Mutating a minibinder against the mRNA interferase RelE/StbE

The starting design is a 68-residue minibinder that lays one strand alongside a strand of its target and rests two helices against the neighboring helical surface. The target is the mRNA interferase RelE/StbE from Micromonosporaceae, or possibly one domain of it. All structures and binding effects here are computed, and none has been tested in the laboratory.

Target sequence: MKVQIDRDVLVWLHKQPRNVFLTVLSAILGLVSDPAPQNSTEMRDGSGRRLRVGDYRALYRLDGDELTVHDVGHRKDVYS

Starting binder sequence: RDFFTFESPGSPAEAIAEALYELVSDPRFTGREFSSRQLRELFRRVRRAARRGDRRRAVEIFADALDQ

Folding the sequences together gives this model.
């Protein structure tokens, strides 16, 4: 499996409080072993999937054997 | 866009450990350099936690290293 994480996602996470960093990054890395967990949904425009982690969301795609995490943020910033 | 990229040819546990190792090794993310000894010890601890299925602990070990 090839994994790609946008560096802006990592920069954003590193700026968050420690517990947010731990919780959200742990959930993102969990996608490696479970790419369609129960706390995720397909976005209706077909652009990929959204991972829900408390008040936060991560946007990602799974294309065959390639996982790409391209956005992260607070629920009001990512979805709106 | 600039992506942090790694290959995950092993088990999910090895992939998690490799991802965390690559993050700590990247000065653009950490803002500093770690010695080879520090990186080897960190990798061993992270991989052990990941192999137990304790992903949160693996990330916590990594985060603790960053705060030092």
């Amino acid at each position: 499996m090839k994994v790609q994480i946008d560096r802006d996602v990592l920069v954003w996470l590193h700026k968050q409080p420690r517990n947010v960093f731990l919780t959200v990054l742990s959930a993102i890395l969990g996608l490696v072993s479970d790419p369609a967990p129960q706390n995720s949904t397909e976005m209706r425009d077909g652009s990929g999937r959204r991972l829900r982690v408390g008040d936060y969301r991560a946007l990602y795609r799974l294309d065959g054997d390639e996982l790409t995490v391209h956005d992260v943020g607070h629920r009001k910033d990512v979805y709106s | 866009r600039d992506f942090f990229t790694f290959e995950s040819p092993g088990s999910p546990a090895e992939a998690i450990a490799e991802a965390l190792y690559e993050l700590v090794s990247d000065p653009r993310f950490t803002g500093r350099e770690f010695s080879s000894r520090q990186l080897r010890e960190l990798f061993r601890r992270v991989r052990r936690a990941a192999r137990r299925g304790d992903r949160r602990r693996a990330v916590e070990i990594f985060a603790d290293a960053l705060d030092q």

The binder's Asp2, Phe4, Phe6 and Ser8 form a ladder of backbone hydrogen bonds with the target's Arg7, Ile5, Val3 and Met1. The binder's first and third helices cover a hydrophobic patch made of target Leu10, Phe21, Leu22, Leu25 and Leu29, while its aspartates form salt bridges with target Arg7 and Arg18. Each step mutates the reference, meaning the best design so far, and is compared with it. We begin with the starting design in that role.

1. If we introduce tyrosine in place of Asp2 and glutamate in place of Phe3, we see looser predicted binding. Tyr2 still leans on target Arg7 but lacks the aspartate's salt bridge and backbone hydrogen bond. On the binder's strand, Phe3 covers target Gln4, Ile5, Asp6 and Thr68, whereas Glu3 only grazes Gln4. Either loss could be responsible, and we keep neither mutation.

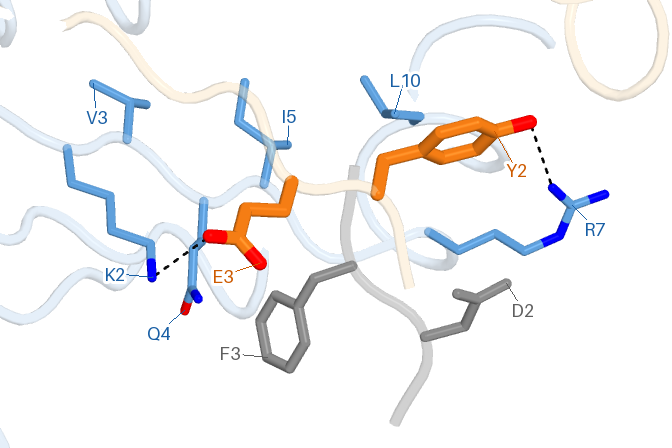
Tyrosine in place of Asp2 and glutamate in place of Phe3 near target Gln4, Ile5 and Arg7, with the old binder overlaid on the new pose, old side chains gray, new ones orange and target residues blue. The close-ups each come from a single predicted structure, whose polar contacts are dashed; the text counts only contacts that most of the models share.

2. The form with aspartate in place of Phe6 and serine in place of Asp64 is predicted to grip the target far less tightly. In the reference, Phe6 pairs with and lies against target Val3, and Asp64 on the third helix forms a salt bridge with target Arg18. The variant cannot be placed reliably on the target, so its contacts are unknown. A charge in a hydrophobic spot and a missing salt bridge are both plausible causes. The reference stands.

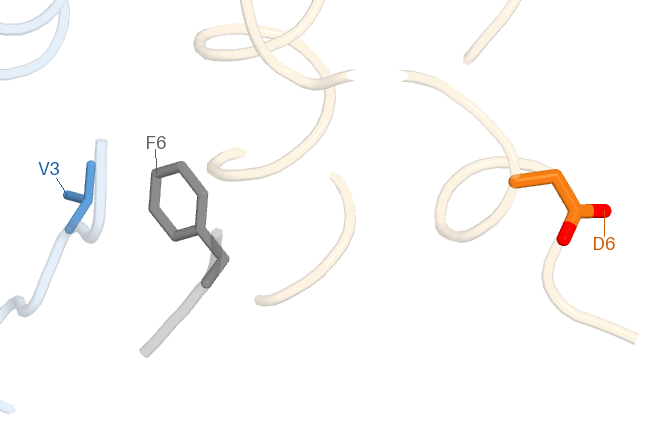
Aspartate in place of Phe6 beside target Val3, with the variant overlaid on the earlier design's pose.

3. For modeled binding, proline in place of Phe29 together with isoleucine in place of Glu60 is harmful. Phe29 reaches from a loop to target Leu10 and His14, while Glu60 on the third helix just brushes target Arg18 and Leu22. Neither replacement keeps a lasting contact, and the binder shifts on the target. Losing the aromatic ring may matter most, though the pair cannot establish that. We discard both.

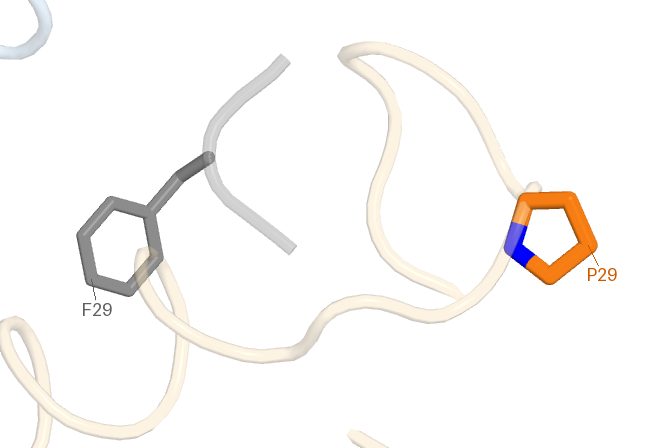
Proline in place of Phe29, with the old binder overlaid on the new pose and no target residue near enough to draw.

4. Histidine in place of Pro12, combined with glutamine in place of Val59, weakens predicted binding. Pro12 on the first helix meets target Ser33, and Val59 on the third nestles among target Leu22, Leu25 and Ser26. Both positions lose their hold, the binder moves, and its Ser8 no longer pairs with target Met1. A polar glutamine probably suits the leucines poorly, but the histidine may contribute too. The reference is unchanged.

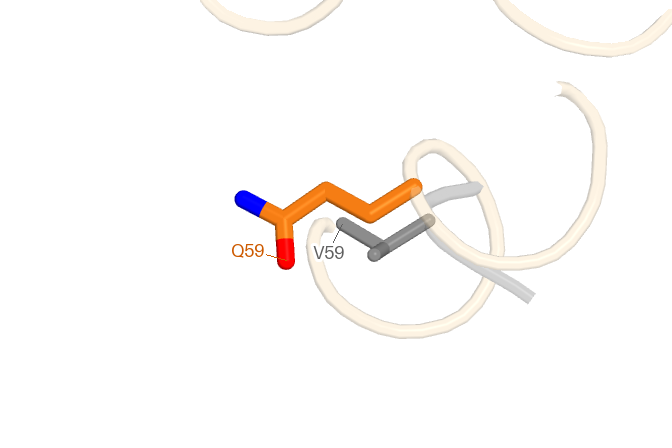
Glutamine in place of Val59, with the old binder overlaid on the new pose and no target residue within drawing distance.

5. The binder bearing valine in place of Phe4 and alanine in place of Val24 is expected to stick to the target far better than the reference. Val4 preserves the backbone pairing with target Ile5 and the packing against target Arg7 and Leu10, and its neighbor Phe3 gains a backbone hydrogen bond to that arginine. Position 24, on the first helix, has no stable target contact in either form. Valine favors strands and may settle this one, although an indirect effect of Ala24 is also possible. The double mutant becomes the reference.

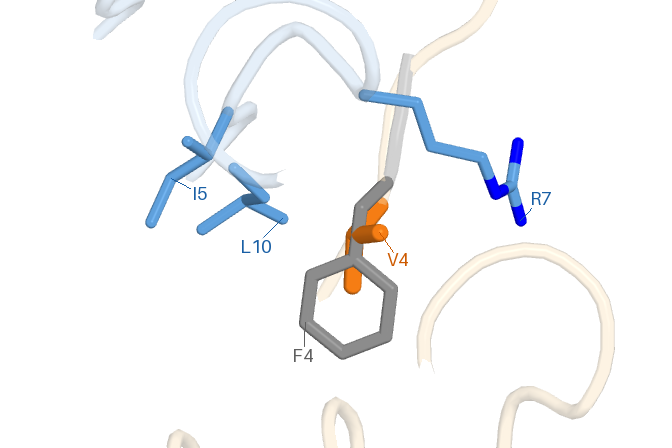
Valine in place of Phe4, with target Ile5, Arg7 and Leu10.

6. If we introduce tyrosine in place of Phe3 and serine in place of Arg55, the prediction is looser binding. Tyr3 covers the same surface as before but lacks the backbone hydrogen bond to target Arg7. On the third helix, Arg55 hydrogen-bonds to target Ser26 and lies across target Leu29 and Gly30, whereas the short serine scarcely reaches Ser26. That lost reach is a likely cause, though not an isolated one. We keep the reference.

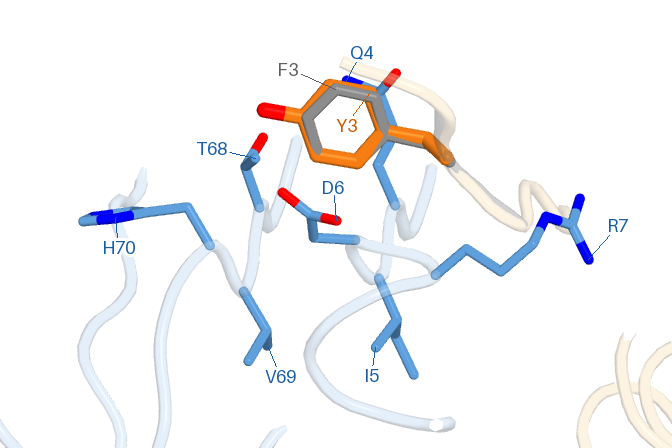
Tyrosine in place of Phe3, with target Gln4, Ile5, Asp6, Arg7 and Thr68.

7. The form with tyrosine in place of Leu23 grips the target less tightly in the model. This first-helix position still touches target Leu10 and adds a hydrogen bond to its backbone. However, binder Phe29 leaves that leucine, and hydrogen bonds from binder Phe3 and Arg56 to target Arg7 and Asn19 disappear. The bulky ring may disturb more than its new bond repays, so Leu23 stays.

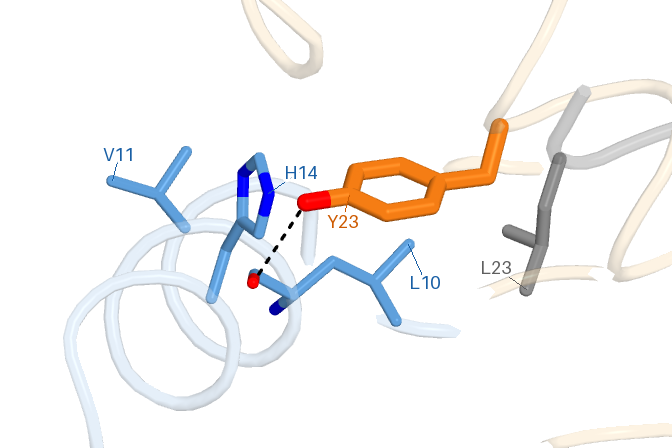
Tyrosine in place of Leu23, with target Leu10, Val11 and His14.

8. For predicted binding, tyrosine in place of Phe6 is strongly beneficial. Both rings rest on target Val3, with the same backbone pairing, so the residue's own contacts do not explain the gain. Elsewhere, binder Glu7 gains a hydrogen bond to the backbone of target Met1, and binder Ile16 and Ala19 settle against target Leu29, while some packing along the strand is lost. The hydroxyl may subtly alter how strand and helix sit together. We carry Tyr6 into the new reference.

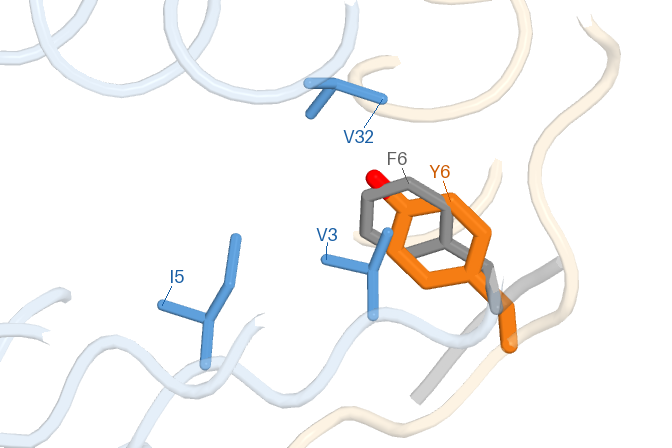
Tyrosine in place of Phe6, with target Val3, Ile5 and Val32.

9. Serine in place of Val46, along with tyrosine in place of Phe62, weakens computed binding. Position 46, on the second helix, does not engage the target before or after. On the third helix, Phe62 lies against target Phe21 and Leu25. Tyr62 keeps the former but trades the leucine for packing and a hydrogen bond with target His14. Binder Asp2 also loses its salt bridge to target Arg7. This step cannot separate the two mutations, and both are dropped.

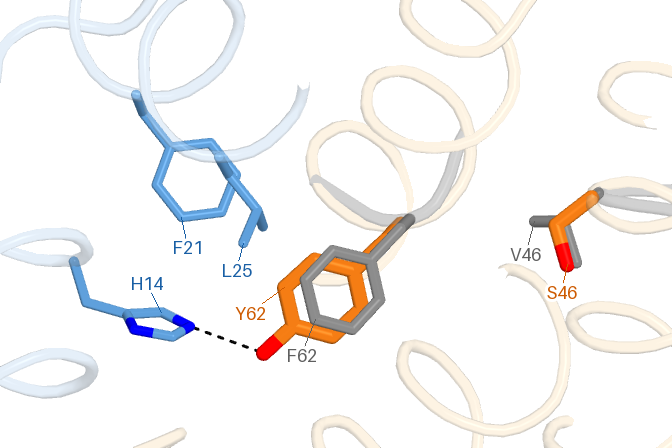
Tyrosine in place of Phe62 and serine in place of Val46, with target His14, Phe21 and Leu25.

10. The binder bearing alanine in place of Ser8 and threonine in place of Ser35 is predicted to stick far worse than the reference. Ala8 maintains the strand's backbone pairing with target Met1, and loop position 35 has no persistent target contact either way. These local contacts leave the large drop unexplained. Farther off, binder Phe3 and Val4 lose contacts with target Arg7, and binder Ile16 leaves target Leu29, suggesting an indirect effect. Neither mutation is kept.

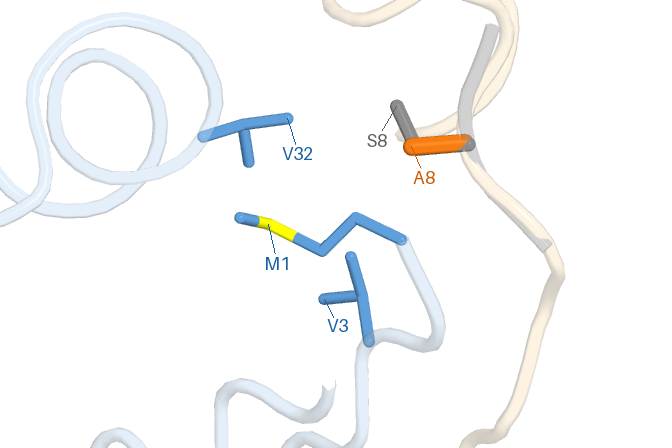
Alanine in place of Ser8, with target Met1, Val3 and Val32.

11. If we introduce tyrosine in place of Phe62 alone, we see much looser predicted binding. The ring again gives up target Leu25 and hydrogen-bonds to target His14, while binder Phe3 and Glu7 lose their hydrogen bonds to target Arg7 and Met1. Here the damage belongs to one mutation. A reasonable inference is that hydrophobic packing at this site is worth more than the added polar contact. Phe62 stays.

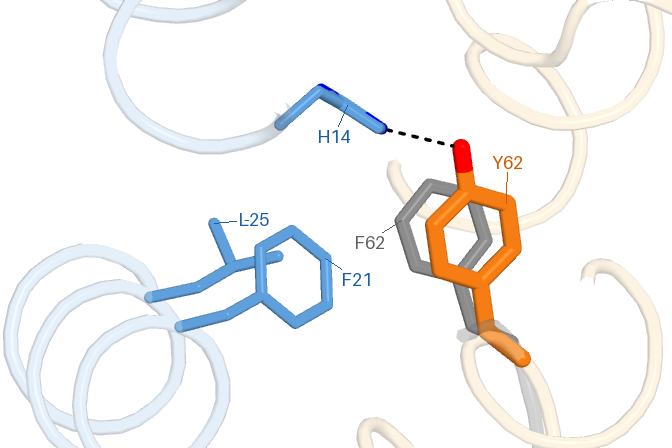
Tyrosine in place of Phe62, with target His14, Phe21 and Leu25.

12. The form with methionine in place of Leu23 is expected to grip the target about as tightly as the reference. Met23 retains target Leu10 and also reaches target Leu25, but binder Ile16 and Ala19 come away from target Leu29. The gains and losses may cancel, and a flexible hydrophobic chain seems to fit here more easily than tyrosine does. With no clear advantage, we retain leucine.

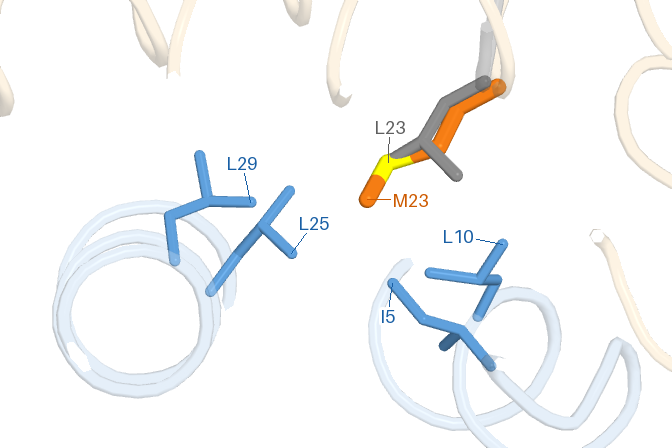
Methionine in place of Leu23, with target Ile5, Leu10, Leu25 and Leu29.

13. For computed binding, leucine in place of Val59 is very harmful. Valine touches target Leu22, Leu25 and Ser26, but leucine, despite being larger, misses Leu22. Along the same helix, Arg55 loses target Gly30 and Leu66 loses target His14. The longer side chain may keep the helix from seating properly, which suggests that shape matters here as well as hydrophobicity. We keep Val59.

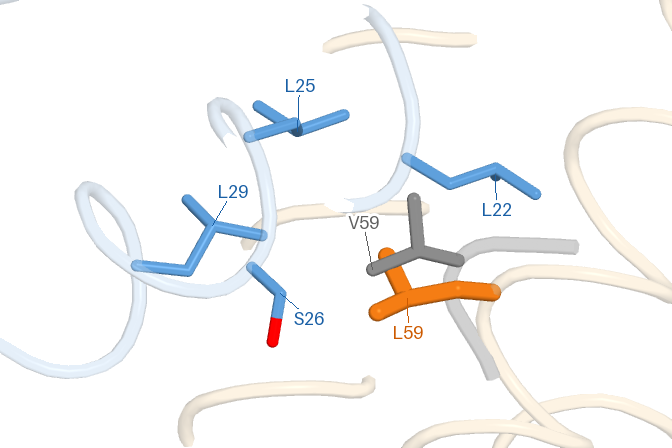
Leucine in place of Val59, with target Leu22, Leu25, Ser26 and Leu29.

14. Proline in place of Arg55 greatly weakens predicted binding. The arginine hydrogen-bonds to the backbone of target Ser26 and rests against that residue and Gly30, whereas proline only skims Ser26. Proline cannot donate that bond and may also strain the helix. Together with the serine in step 6, this suggests a need for a long hydrogen-bond donor. Arg55 remains.

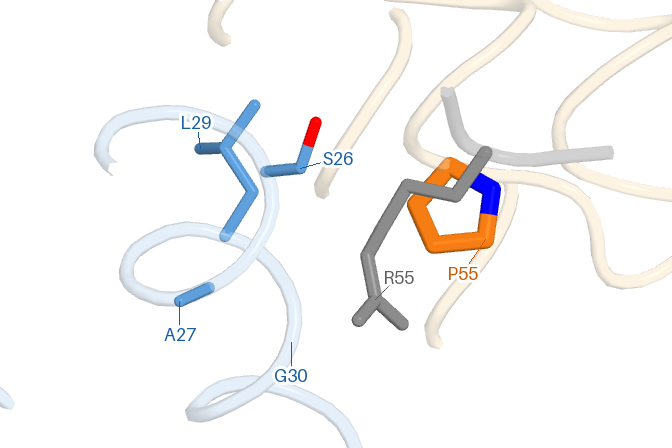
Proline in place of Arg55, with target Ser26, Ala27, Leu29 and Gly30.

15. The binder bearing alanine in place of Ser8 and tyrosine in place of Phe62 is modeled as sticking far worse than the reference. Ala8 keeps its backbone bond to target Met1 and adds packing there, while Tyr62 once more exchanges target Leu25 for His14. Tyr62 alone is enough to cause a large drop, so we learn only that Ala8 does not rescue it. The reference holds.

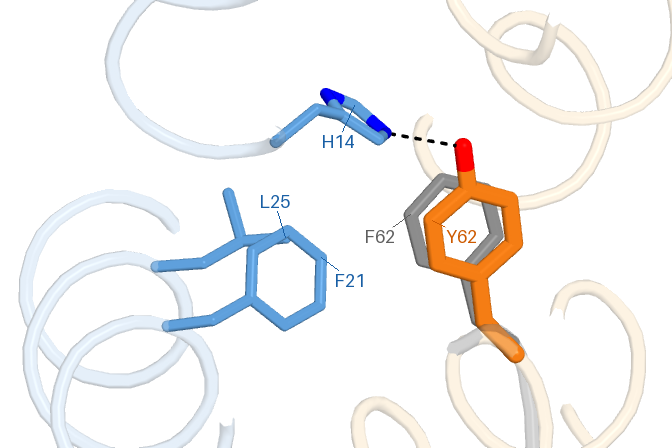
Tyrosine in place of Phe62, shown beside target His14, Phe21 and Leu25.

16. If we introduce lysine in place of Leu66, the model gives much looser binding. Leu66, near the end of the third helix, rests on target His14. Lysine hydrogen-bonds to that histidine and touches target Phe21, but the binder's strand loses contacts with target Arg7 and Met1. Bringing a charge against the hydrophobic patch probably costs more than the new bond returns. We keep Leu66.

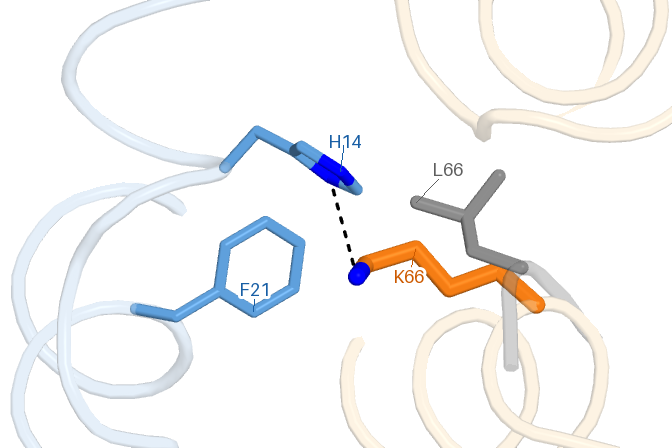
Lysine in place of Leu66, with target His14 and Phe21.

The best design overall is the reference from step 8, with valine in place of Phe4, tyrosine in place of Phe6 and alanine in place of Val24. It is predicted to bind far better than the starting design, and its interface is modeled with confidence.

Final binder sequence: RDFVTYESPGSPAEAIAEALYELASDPRFTGREFSSRQLRELFRRVRRAARRGDRRRAVEIFADALDQ

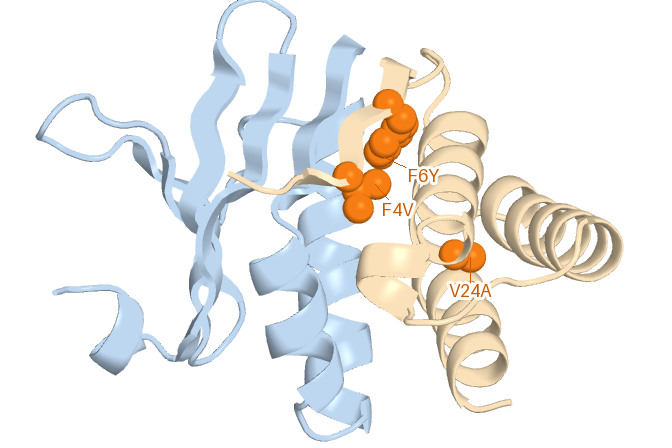
The whole final complex, with the target pale blue, the binder pale orange and the mutated side chains Val4, Tyr6 and Ala24 as orange spheres.

The predictions favor a binder whose strand pairs with the target from Met1 to Arg7. The preferred strand has an aromatic ring at position 3, a compact valine at 4 (tested only alongside Ala24) and tyrosine at 6, with binder Asp2 and Asp26 offering negative charge to target Arg7. Many variants predicted to be weaker lose contacts with that arginine even when the mutation is distant, so it pays to inspect the whole interface.

Against the target's helices, the predictions favor closely fitted hydrophobic side chains on the binder: leucine or methionine at 23, valine at 59, phenylalanine at 62, leucine at 66 and probably phenylalanine at 29. At the rim, the best design keeps Arg55 reaching to target Ser26 and Asp64 paired with target Arg18. The models argue against enlarging position 59, shortening position 55, or placing tyrosine at 23 or 62 or lysine at 66. Each of those last three mutations adds a hydrogen bond to the target and still lowers predicted binding.